Mutating a minibinder against an Aha1-like domain

The target was the Activator of Hsp90 ATPase homologue 1/2-like C-terminal domain-containing protein from Actinomycetota.

Target sequence: MTTSTLPTLRGTATVALPLARAFAFFTDSFGSWWPAAYHIGSAEMADAVVEPRVGGRWYERGVDGSECDWGRVLAWEPPHRLLLTWQINGHWQFDPDPRRASEIEIRFTAYTPEQTTVTLEHRHLDRLVDGRAIHDTIAERGGGWSTLLELFRRTAESAS

Starting binder sequence: RPSFREAREELQREYYEARRNGNDPEKLRAVRDKAEDLLENGEAEDETDKLMAELAFEFLASMLRAQ

Backbone model:
């Protein structure tokens, strides 16, 4: 009997940037908009990075020089699509086994020439050890993907 | 009396101190409770400050539930 999957978690925001700029800000400037409190390592987070290539790392760097991987880049398709694994399990540990990785897909679609809709789908949280706990935490109001994308929108629009 | 942003920044400093000291659960719970109070009773200067406080509170509450 196959185990049932947890529901896909979703977020969306429309940002006042053209398509290519929205993708670039989301990725090249990832650490500038990602919330400082959303870190896994013990040290204060100095930066967070998405490496711009298939097989690249998605990770944080602490002020003490330590690094904590969050996942890997599975698809890099500028300016439309980014696919990442999320590999931090319910014990707050990076699990290097890709069979136990959840996936986050971010798509960028022109709404107008000067506005981009960003949609996010976080899938396969049941693959993670104790992934239901993570799923339920993110599904809670106030801390979900749409709130995070609103921070992205405000930060991106202030930078332009 | 401190602004919303100043209170949030002080809570962030308390948070990192607790994390550096072995994830001290008593200190982390105190930060969570103060953050909840700030969100309920404080007036944010702008929506970005409010979003940052909300995200930080939810993350901290999640971390404490996992212990």
């Amino acid at each position: 009997m196959t185990t049932s999957t947890l529901p896909t978690l979703r977020g969306t925001a429309t940002v006042a940037l053209p398509l290519a700029r929205a993708f670039a800000f989301f990725t090249d400037s990832f650490g500038s908009w990602w919330p400082a409190a959303y870190h896994i390592g013990s040290a204060e987070m100095a930066d967070a990075v998405v490496e711009p290539r298939v097989g690249g790392r998605w990770y944080e760097r602490g002020v003490d020089g330590s690094e904590c991987d969050w996942g890997r880049v599975l698809a890099w398709e500028p300016p439309h699509r980014l696919l990442l694994t999320w590999q931090i399990n319910g014990h707050w540990q990076f699990d290097p086994d890709p069979r136990r990785a959840s996936e986050i897909e971010i798509r960028f679609t022109a709404y107008t020439p000067e506005q981009t809709t960003v949609t996010l789908e976080h899938r396969h949280l049941d693959r993670l050890v104790d992934g239901r706990a993570i799923h339920d935490t993110i599904a809670e109001r106030g801390g979900g993907w749409s709130t995070l994308l609103e921070l992205f929108r405000r930060t991106a629009e202030s930078a332009s | 009396r401190p602004s919303f942003r100043e209170a949030r920044e002080e809570l962030q400093r308390e948070y990192y101190e607790a994390r550096r000291n072995g994830n001290d659960p008593e200190k982390l719970r105190a930060v969570r409770d103060k953050a909840e109070d700030l969100l309920e009773n404080g007036e944010a200067e702008d929506e970005t400050d409010k979003l940052m406080a909300e995200l930080a509170f939810e993350f901290l509450a999640s971390m404490l539930r996992a212990q």

All structures and effects described here came from computational prediction rather than measurement, and real binding may differ.

In round 1, the binder mutation R19H was predicted to be harmful. From the binder's first helix, R19 had hydrogen-bonded to the backbone of target residues I40 and G41. Histidine only grazed the target loop from H39 to S42, and binder Y15 also lost its hydrogen bond to target H39. The shorter, stiffer side chain probably could not deliver a donor to that backbone. The starting design remained the parent, the best design so far and the basis for the next mutation.

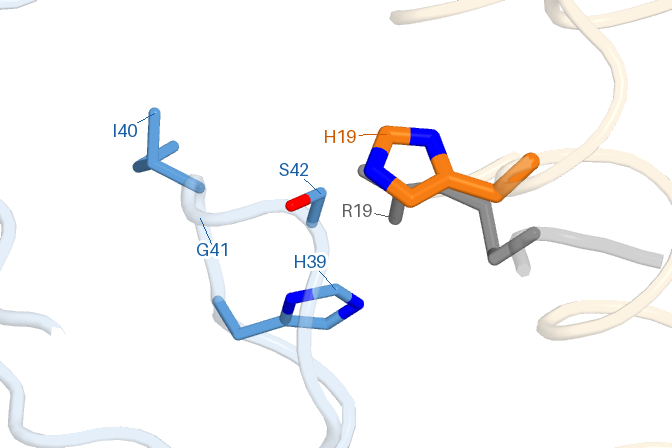
R19H beside target H39, I40, G41 and S42, with the old side chain in gray, the new one in orange and the target's residues in blue. Throughout, dashed lines are the polar contacts of just the one model drawn; the text goes by what most predictions agree on, which may be fewer bonds.

Round 2 tried E58S in the binder's third helix, and computed binding was essentially unchanged. The glutamate had only brushed target R141, G142 and G143, while serine made a similarly faint contact with target T137. With so little interaction to begin with, there was presumably little to lose. The parent kept E58.

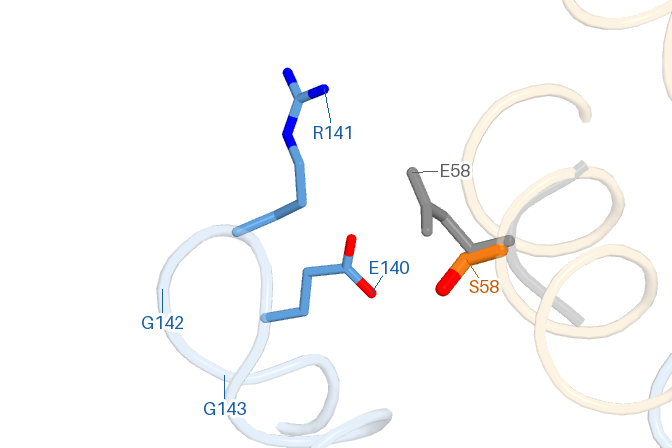
E58S with target E140, R141, G142 and G143.

Reversing the charge with E58K in round 3 was predicted to be harmless but no improvement. Lysine hydrogen-bonded to the backbone of target R141 and lay against G142 and G143, a closer engagement than the glutamate's. The cost of pinning down a flexible side chain near another positive charge may have offset that gain. E58 stayed again.

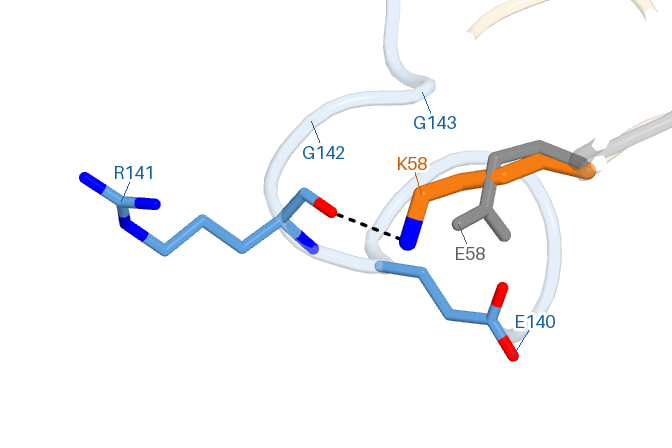
E58K with target E140, R141, G142 and G143.

F59I, the third-helix mutation of round 4, was disfavored by the calculation. Phenylalanine had rested against target A37, Y38 and W92, and isoleucine reached the same residues, so the list of partners did not explain the decline. One possibility is that a broad, flat ring fitted among the target's aromatic side chains better than a smaller branched group. F59 was retained.

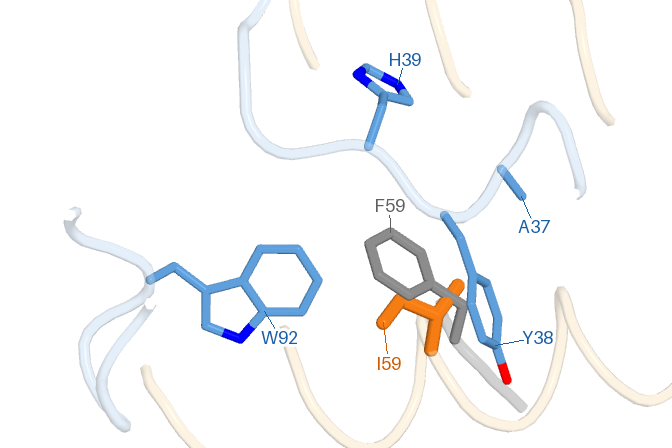
F59I with target A37, Y38, H39 and W92.

Round 5 introduced L55V, which was predicted to destabilize the complex. In the binder's third helix, L55 had nestled in a largely nonpolar pocket formed by target P35, Y38, T147, L148 and L151. The valine variant could not be placed reliably on the target, so its contacts could not be read. Valine is a carbon shorter and may have left the pocket underfilled. The leucine stayed.

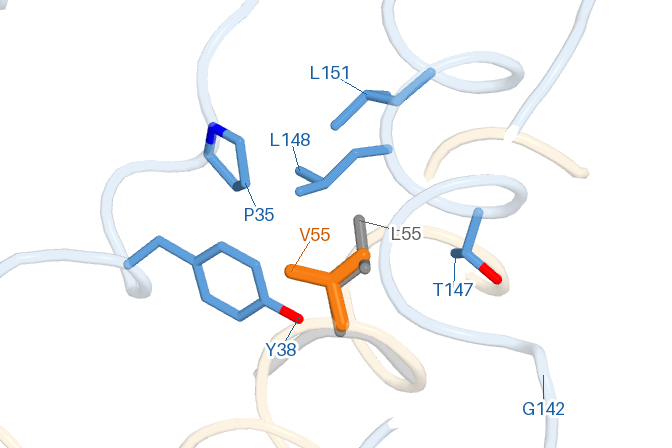
L55V with target P35, Y38, G142, T147, L148 and L151.

With L51I in round 6, computed binding went up. One helical turn from binder L55, the original leucine had leaned on target E150. Isoleucine kept that contact and extended it to target L151 and R154. The two side chains are isomers, so the gain probably came from shape: branching nearer the backbone seemed to present more nonpolar surface to this target helix, including the hydrocarbon stems of its charged residues. The L51I design became the parent.

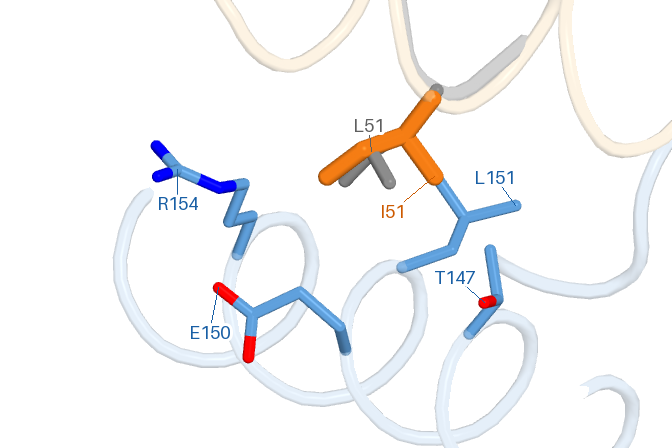
L51I with target T147, E150, L151 and R154.

Round 7 shortened the same residue with I51V, a mutation predicted to be severely damaging. Valine still met target L151 but no longer engaged E150 or R154. It branches as isoleucine does and lacks just its terminal carbon, which suggests that the position needed length as well as the appropriate branching. I51 was carried forward.

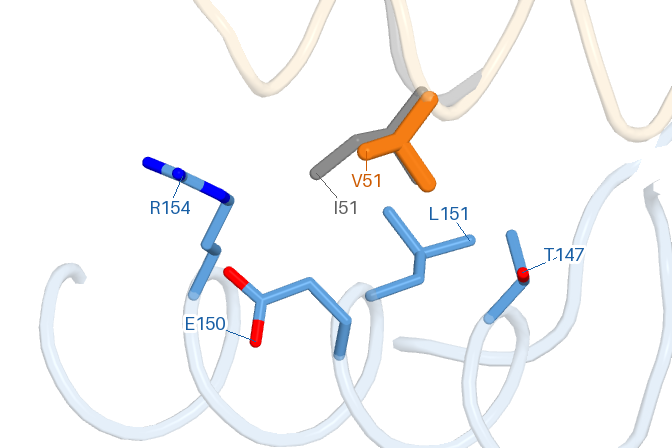
I51V with target T147, E150, L151 and R154.

In round 8, S62N was predicted to be tolerated, scoring about level with the parent. Farther along the binder's third helix, serine had sat against target T137, and asparagine did the same. Its larger amide group found no new partner, so either small polar residue apparently served. The parent kept S62.

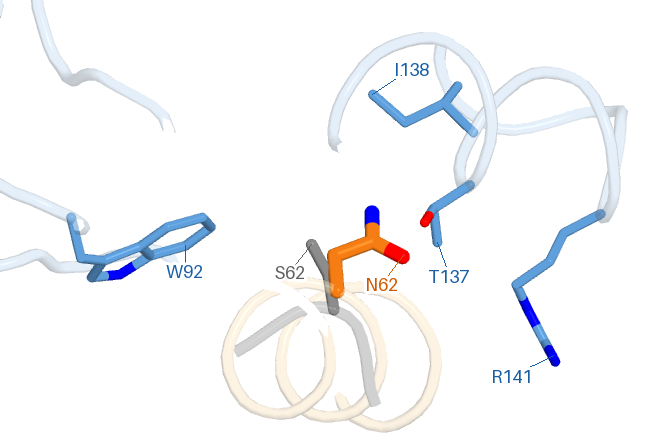
S62N with target W92, T137, I138 and R141.

The calculation strongly disfavored A56R in round 9. This third-helix alanine had made only glancing contact with target A37, and with arginine there was no dependable model of the complex. Lying next to L55 in the binder, the position may have had no room for a long, charged side chain. A residue that contributes little contact can still matter by being small. A56 was kept.

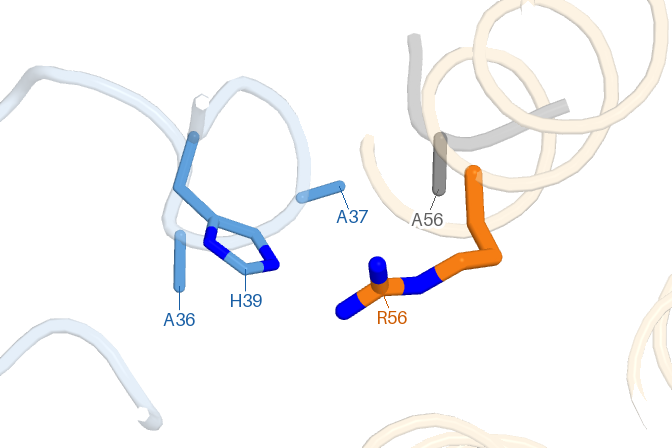
A56R with target A36, A37 and H39.

Round 10 tested E47Y near the start of the binder's third helix, and computed binding went down. Glutamate had lain against target R154, while tyrosine touched both R154 and E150. However, binder L55 lost contact with target L148 and L151. The bulky ring may have gained surface contact at the price of unseating the leucine, and it also removed a negative charge near an arginine. E47 remained.

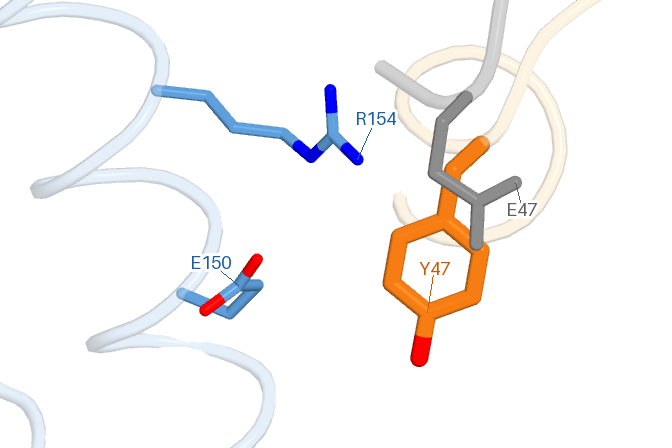
E47Y with target E150 and R154.

L55V returned in round 11, now on the parent carrying I51, and was again predicted to be harmful. This time the contacts could be read: valine retained target P35 and Y38 but fell short of T147, L148 and L151. Binder S62 gained a hydrogen bond to target T137, which did not make up the difference. The result supported the idea that leucine's length was needed to span the pocket, and L55 stayed.

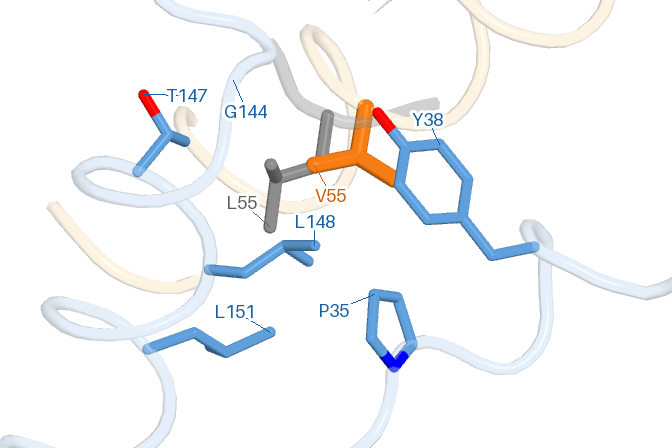
L55V with target P35, Y38, G144, T147, L148 and L151.

In round 12, T48V was predicted to destabilize the complex. Threonine, early in the binder's third helix, had only skimmed target L151 and R154. Valine pressed more closely on R154, and binder S62 again hydrogen-bonded to target T137, but binder L55 drew away from target L148 and L151. As with E47Y, added contact at this end of the helix coincided with a poorer fit for L55, which may have mattered more. The mutation was dropped.

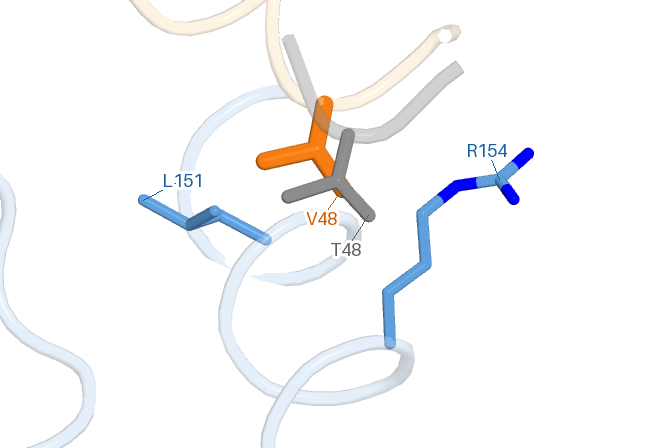
T48V with target L151 and R154.

Round 13 brought F59L, and computed binding fell. Leucine preserved the contacts with target Y38 and W92 but gave up A37, while binder L55 lost touch with target L151. Both leucine and isoleucine had now fallen short of phenylalanine, suggesting that nonpolar character alone was insufficient and that the ring's size or flatness counted. F59 stayed in the parent.

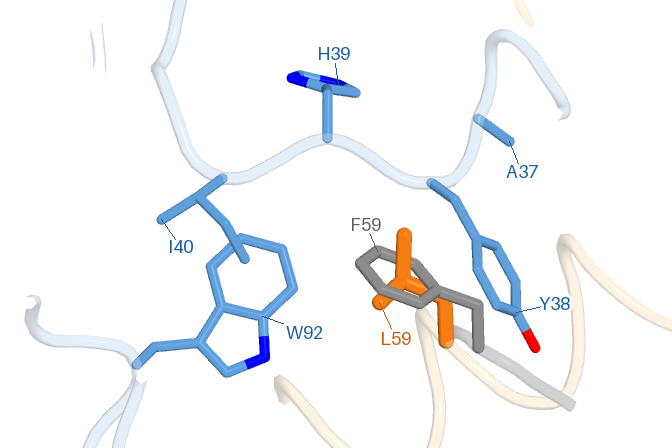
F59L with target A37, Y38, H39, I40 and W92.

Y15Q, in round 14, was predicted to be highly advantageous. On the binder's first helix, tyrosine had rested against target H39 and hydrogen-bonded to it. Glutamine kept a hydrogen bond to H39 and added one to the backbone of target A37. Its neighbors shifted too: binder Q12 now touched target A36 and bonded to the A37 backbone, and binder Y16 met target A43. In exchange, binder Y16 and R19 lost their hydrogen bonds to the backbone of target A36 and G41, respectively. A slimmer side chain able both to donate and to accept hydrogen bonds plausibly let the helix settle better against this loop. The design carrying L51I and Y15Q became the parent.

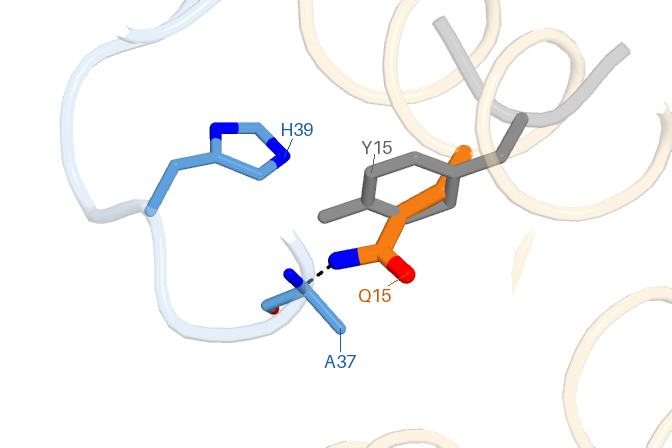
Y15Q with target A37 and H39.

Computed binding dropped sharply with F57A in round 15. In the parent, this third-helix ring had lain against target R141, which alanine scarcely reached. Binder E36 gained a salt bridge to R141 and binder S62 met target W92, but binder Q12 lost its hold on target A36 and A37, and binder R19 left target W92. An aromatic face suits an arginine side chain, and the distant changes suggested that the ring also helped set the binder's overall position. F57 was retained.

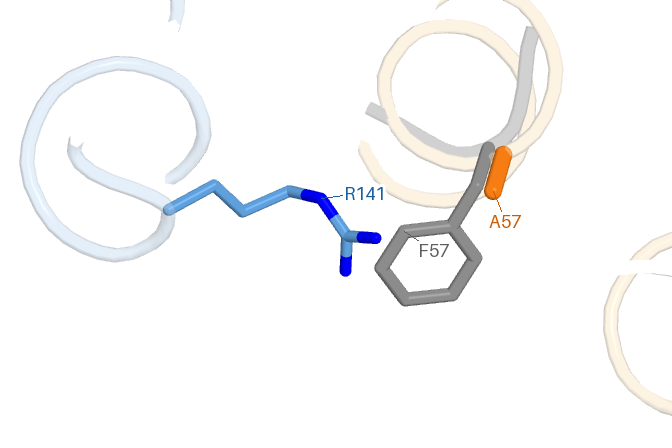
F57A with target R141.

Round 16 made the mutation F59Q, which was predicted to be very damaging. In this parent, phenylalanine had been seated against target A37, Y38 and I40, whereas the glutamine variant yielded no trustworthy binding arrangement. Glutamine probably lacked the ring's bulk, as the aliphatic replacements had, and also brought a polar amide to a largely nonpolar patch. The parent kept F59.

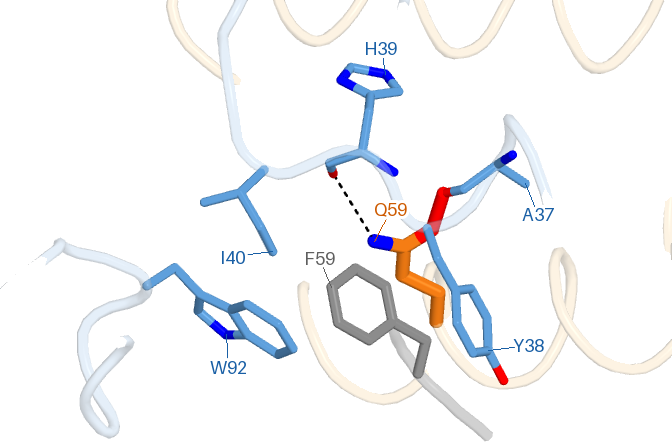
F59Q with target A37, Y38, H39, I40 and W92.

S3T was predicted to be neutral in round 17. Neither serine nor threonine, in the loop at the binder's N terminus, made lasting contact with the target. Binder R19 regained its hydrogen bond to the backbone of target G41, but this remote change brought no clear benefit. S3 stayed.

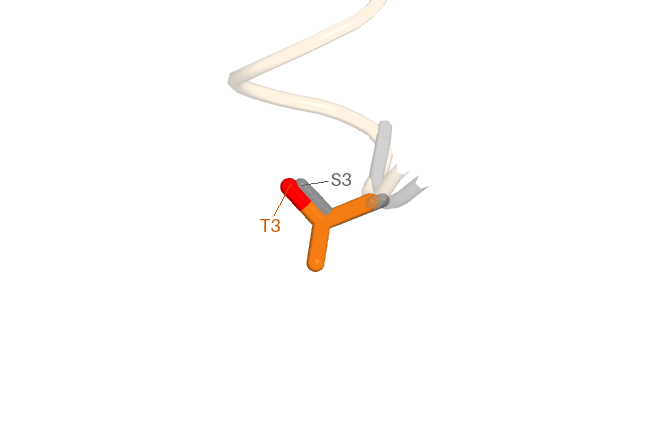
S3T, with no target residue near enough to be drawn.

In round 18, M63L was predicted to destabilize the complex greatly. Late in the binder's third helix, methionine had reached target G90 and W92, while leucine held only W92. Binder R19 gained a hydrogen bond to the target G41 backbone, and the backbone of binder L55 gained one to target Y38. Yet binder Q12 parted from target A36 and A37, and binder R19 from target W92, just as with F57A. Methionine's long, unbranched chain probably fitted along this loop in a way leucine could not. M63 remained.

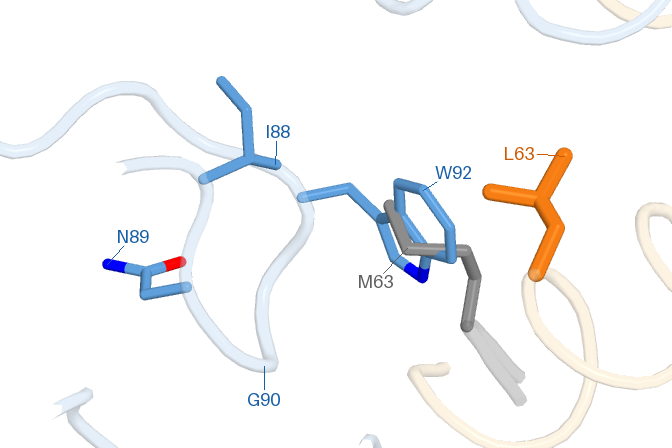
M63L with target I88, N89, G90 and W92.

N23G, the mutation of round 19, was heavily disfavored by the calculation. From the loop after the binder's first helix, asparagine had leaned on target W92, and glycine made no persistent contact. Binder Y16 also lost target A43, while binder M63 and Q67 both lost target G90. Removing the side chain may have both uncovered the tryptophan and loosened the binder's loop. N23 was kept.

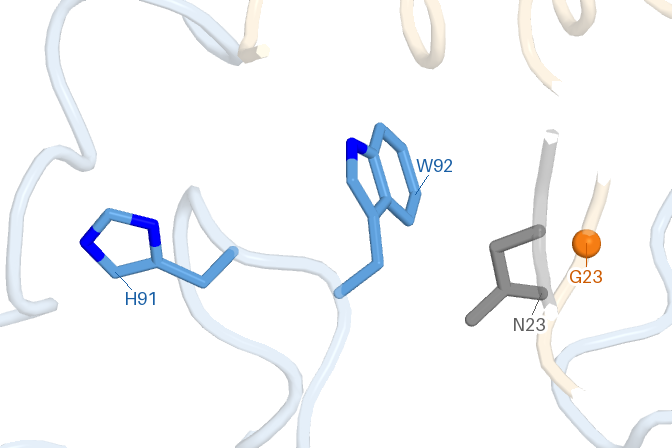
N23G with target H91 and W92.

The best design overall was the one from round 14, carrying L51I and Y15Q. It was predicted to bind far better than the starting design, and its interface was modelled with confidence.

Final binder sequence: RPSFREAREELQREQYEARRNGNDPEKLRAVRDKAEDLLENGEAEDETDKIMAELAFEFLASMLRAQ

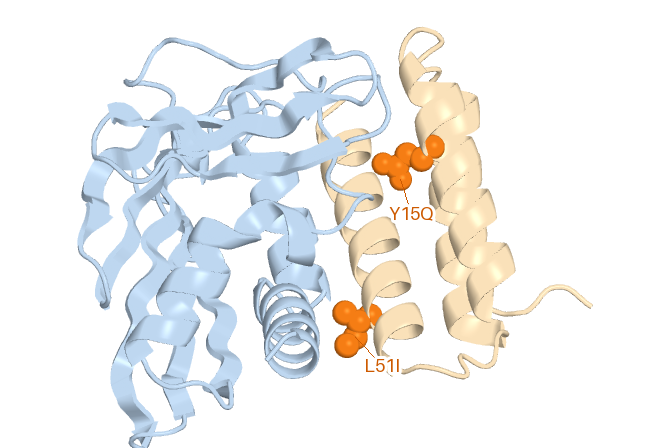
The whole final complex, with the target in pale blue, the binder in pale orange and the side chains that differ from the start as orange spheres.

Against this target, the predictions favored a third helix with closely fitted nonpolar side chains. They preferred isoleucine at binder position 51, against target E150 and L151, and leucine at 55, spanning the pocket from target P35 and Y38 to T147, L148 and L151. They also preferred phenylalanine at 57, against target R141, phenylalanine at 59, against target A37, Y38 and I40, and methionine at 63, against target G90 and W92.

Along the target's loop from A36 to E44, the predictions favored flexible hydrogen-bonding residues: glutamine at binder position 15 for target A37 and H39, and arginine at 19 for the target I40 backbone. Asparagine was preferred at binder position 23, beside target W92. Binder Q12, Y16, L60, A66 and Q67 also contributed modelled contacts, as did a salt bridge from binder R65 to target E140, but these positions were never varied. Binder positions 3, 58 and 62 tolerated the polar replacements tried, although the last two were tested before Y15Q, and E58 formed a salt bridge with target R141 in the final model.

The predictions argued against shortening the side chains at binder positions 19, 23, 51, 55, 57 or 63, removing the ring at 59, or placing a large charged residue at 56. They also disfavored tyrosine at 47 and valine at 48, where extra contact came with a poorer fit for binder L55. The favored side chains were those that suited their own patch of the target while leaving the main anchors well seated.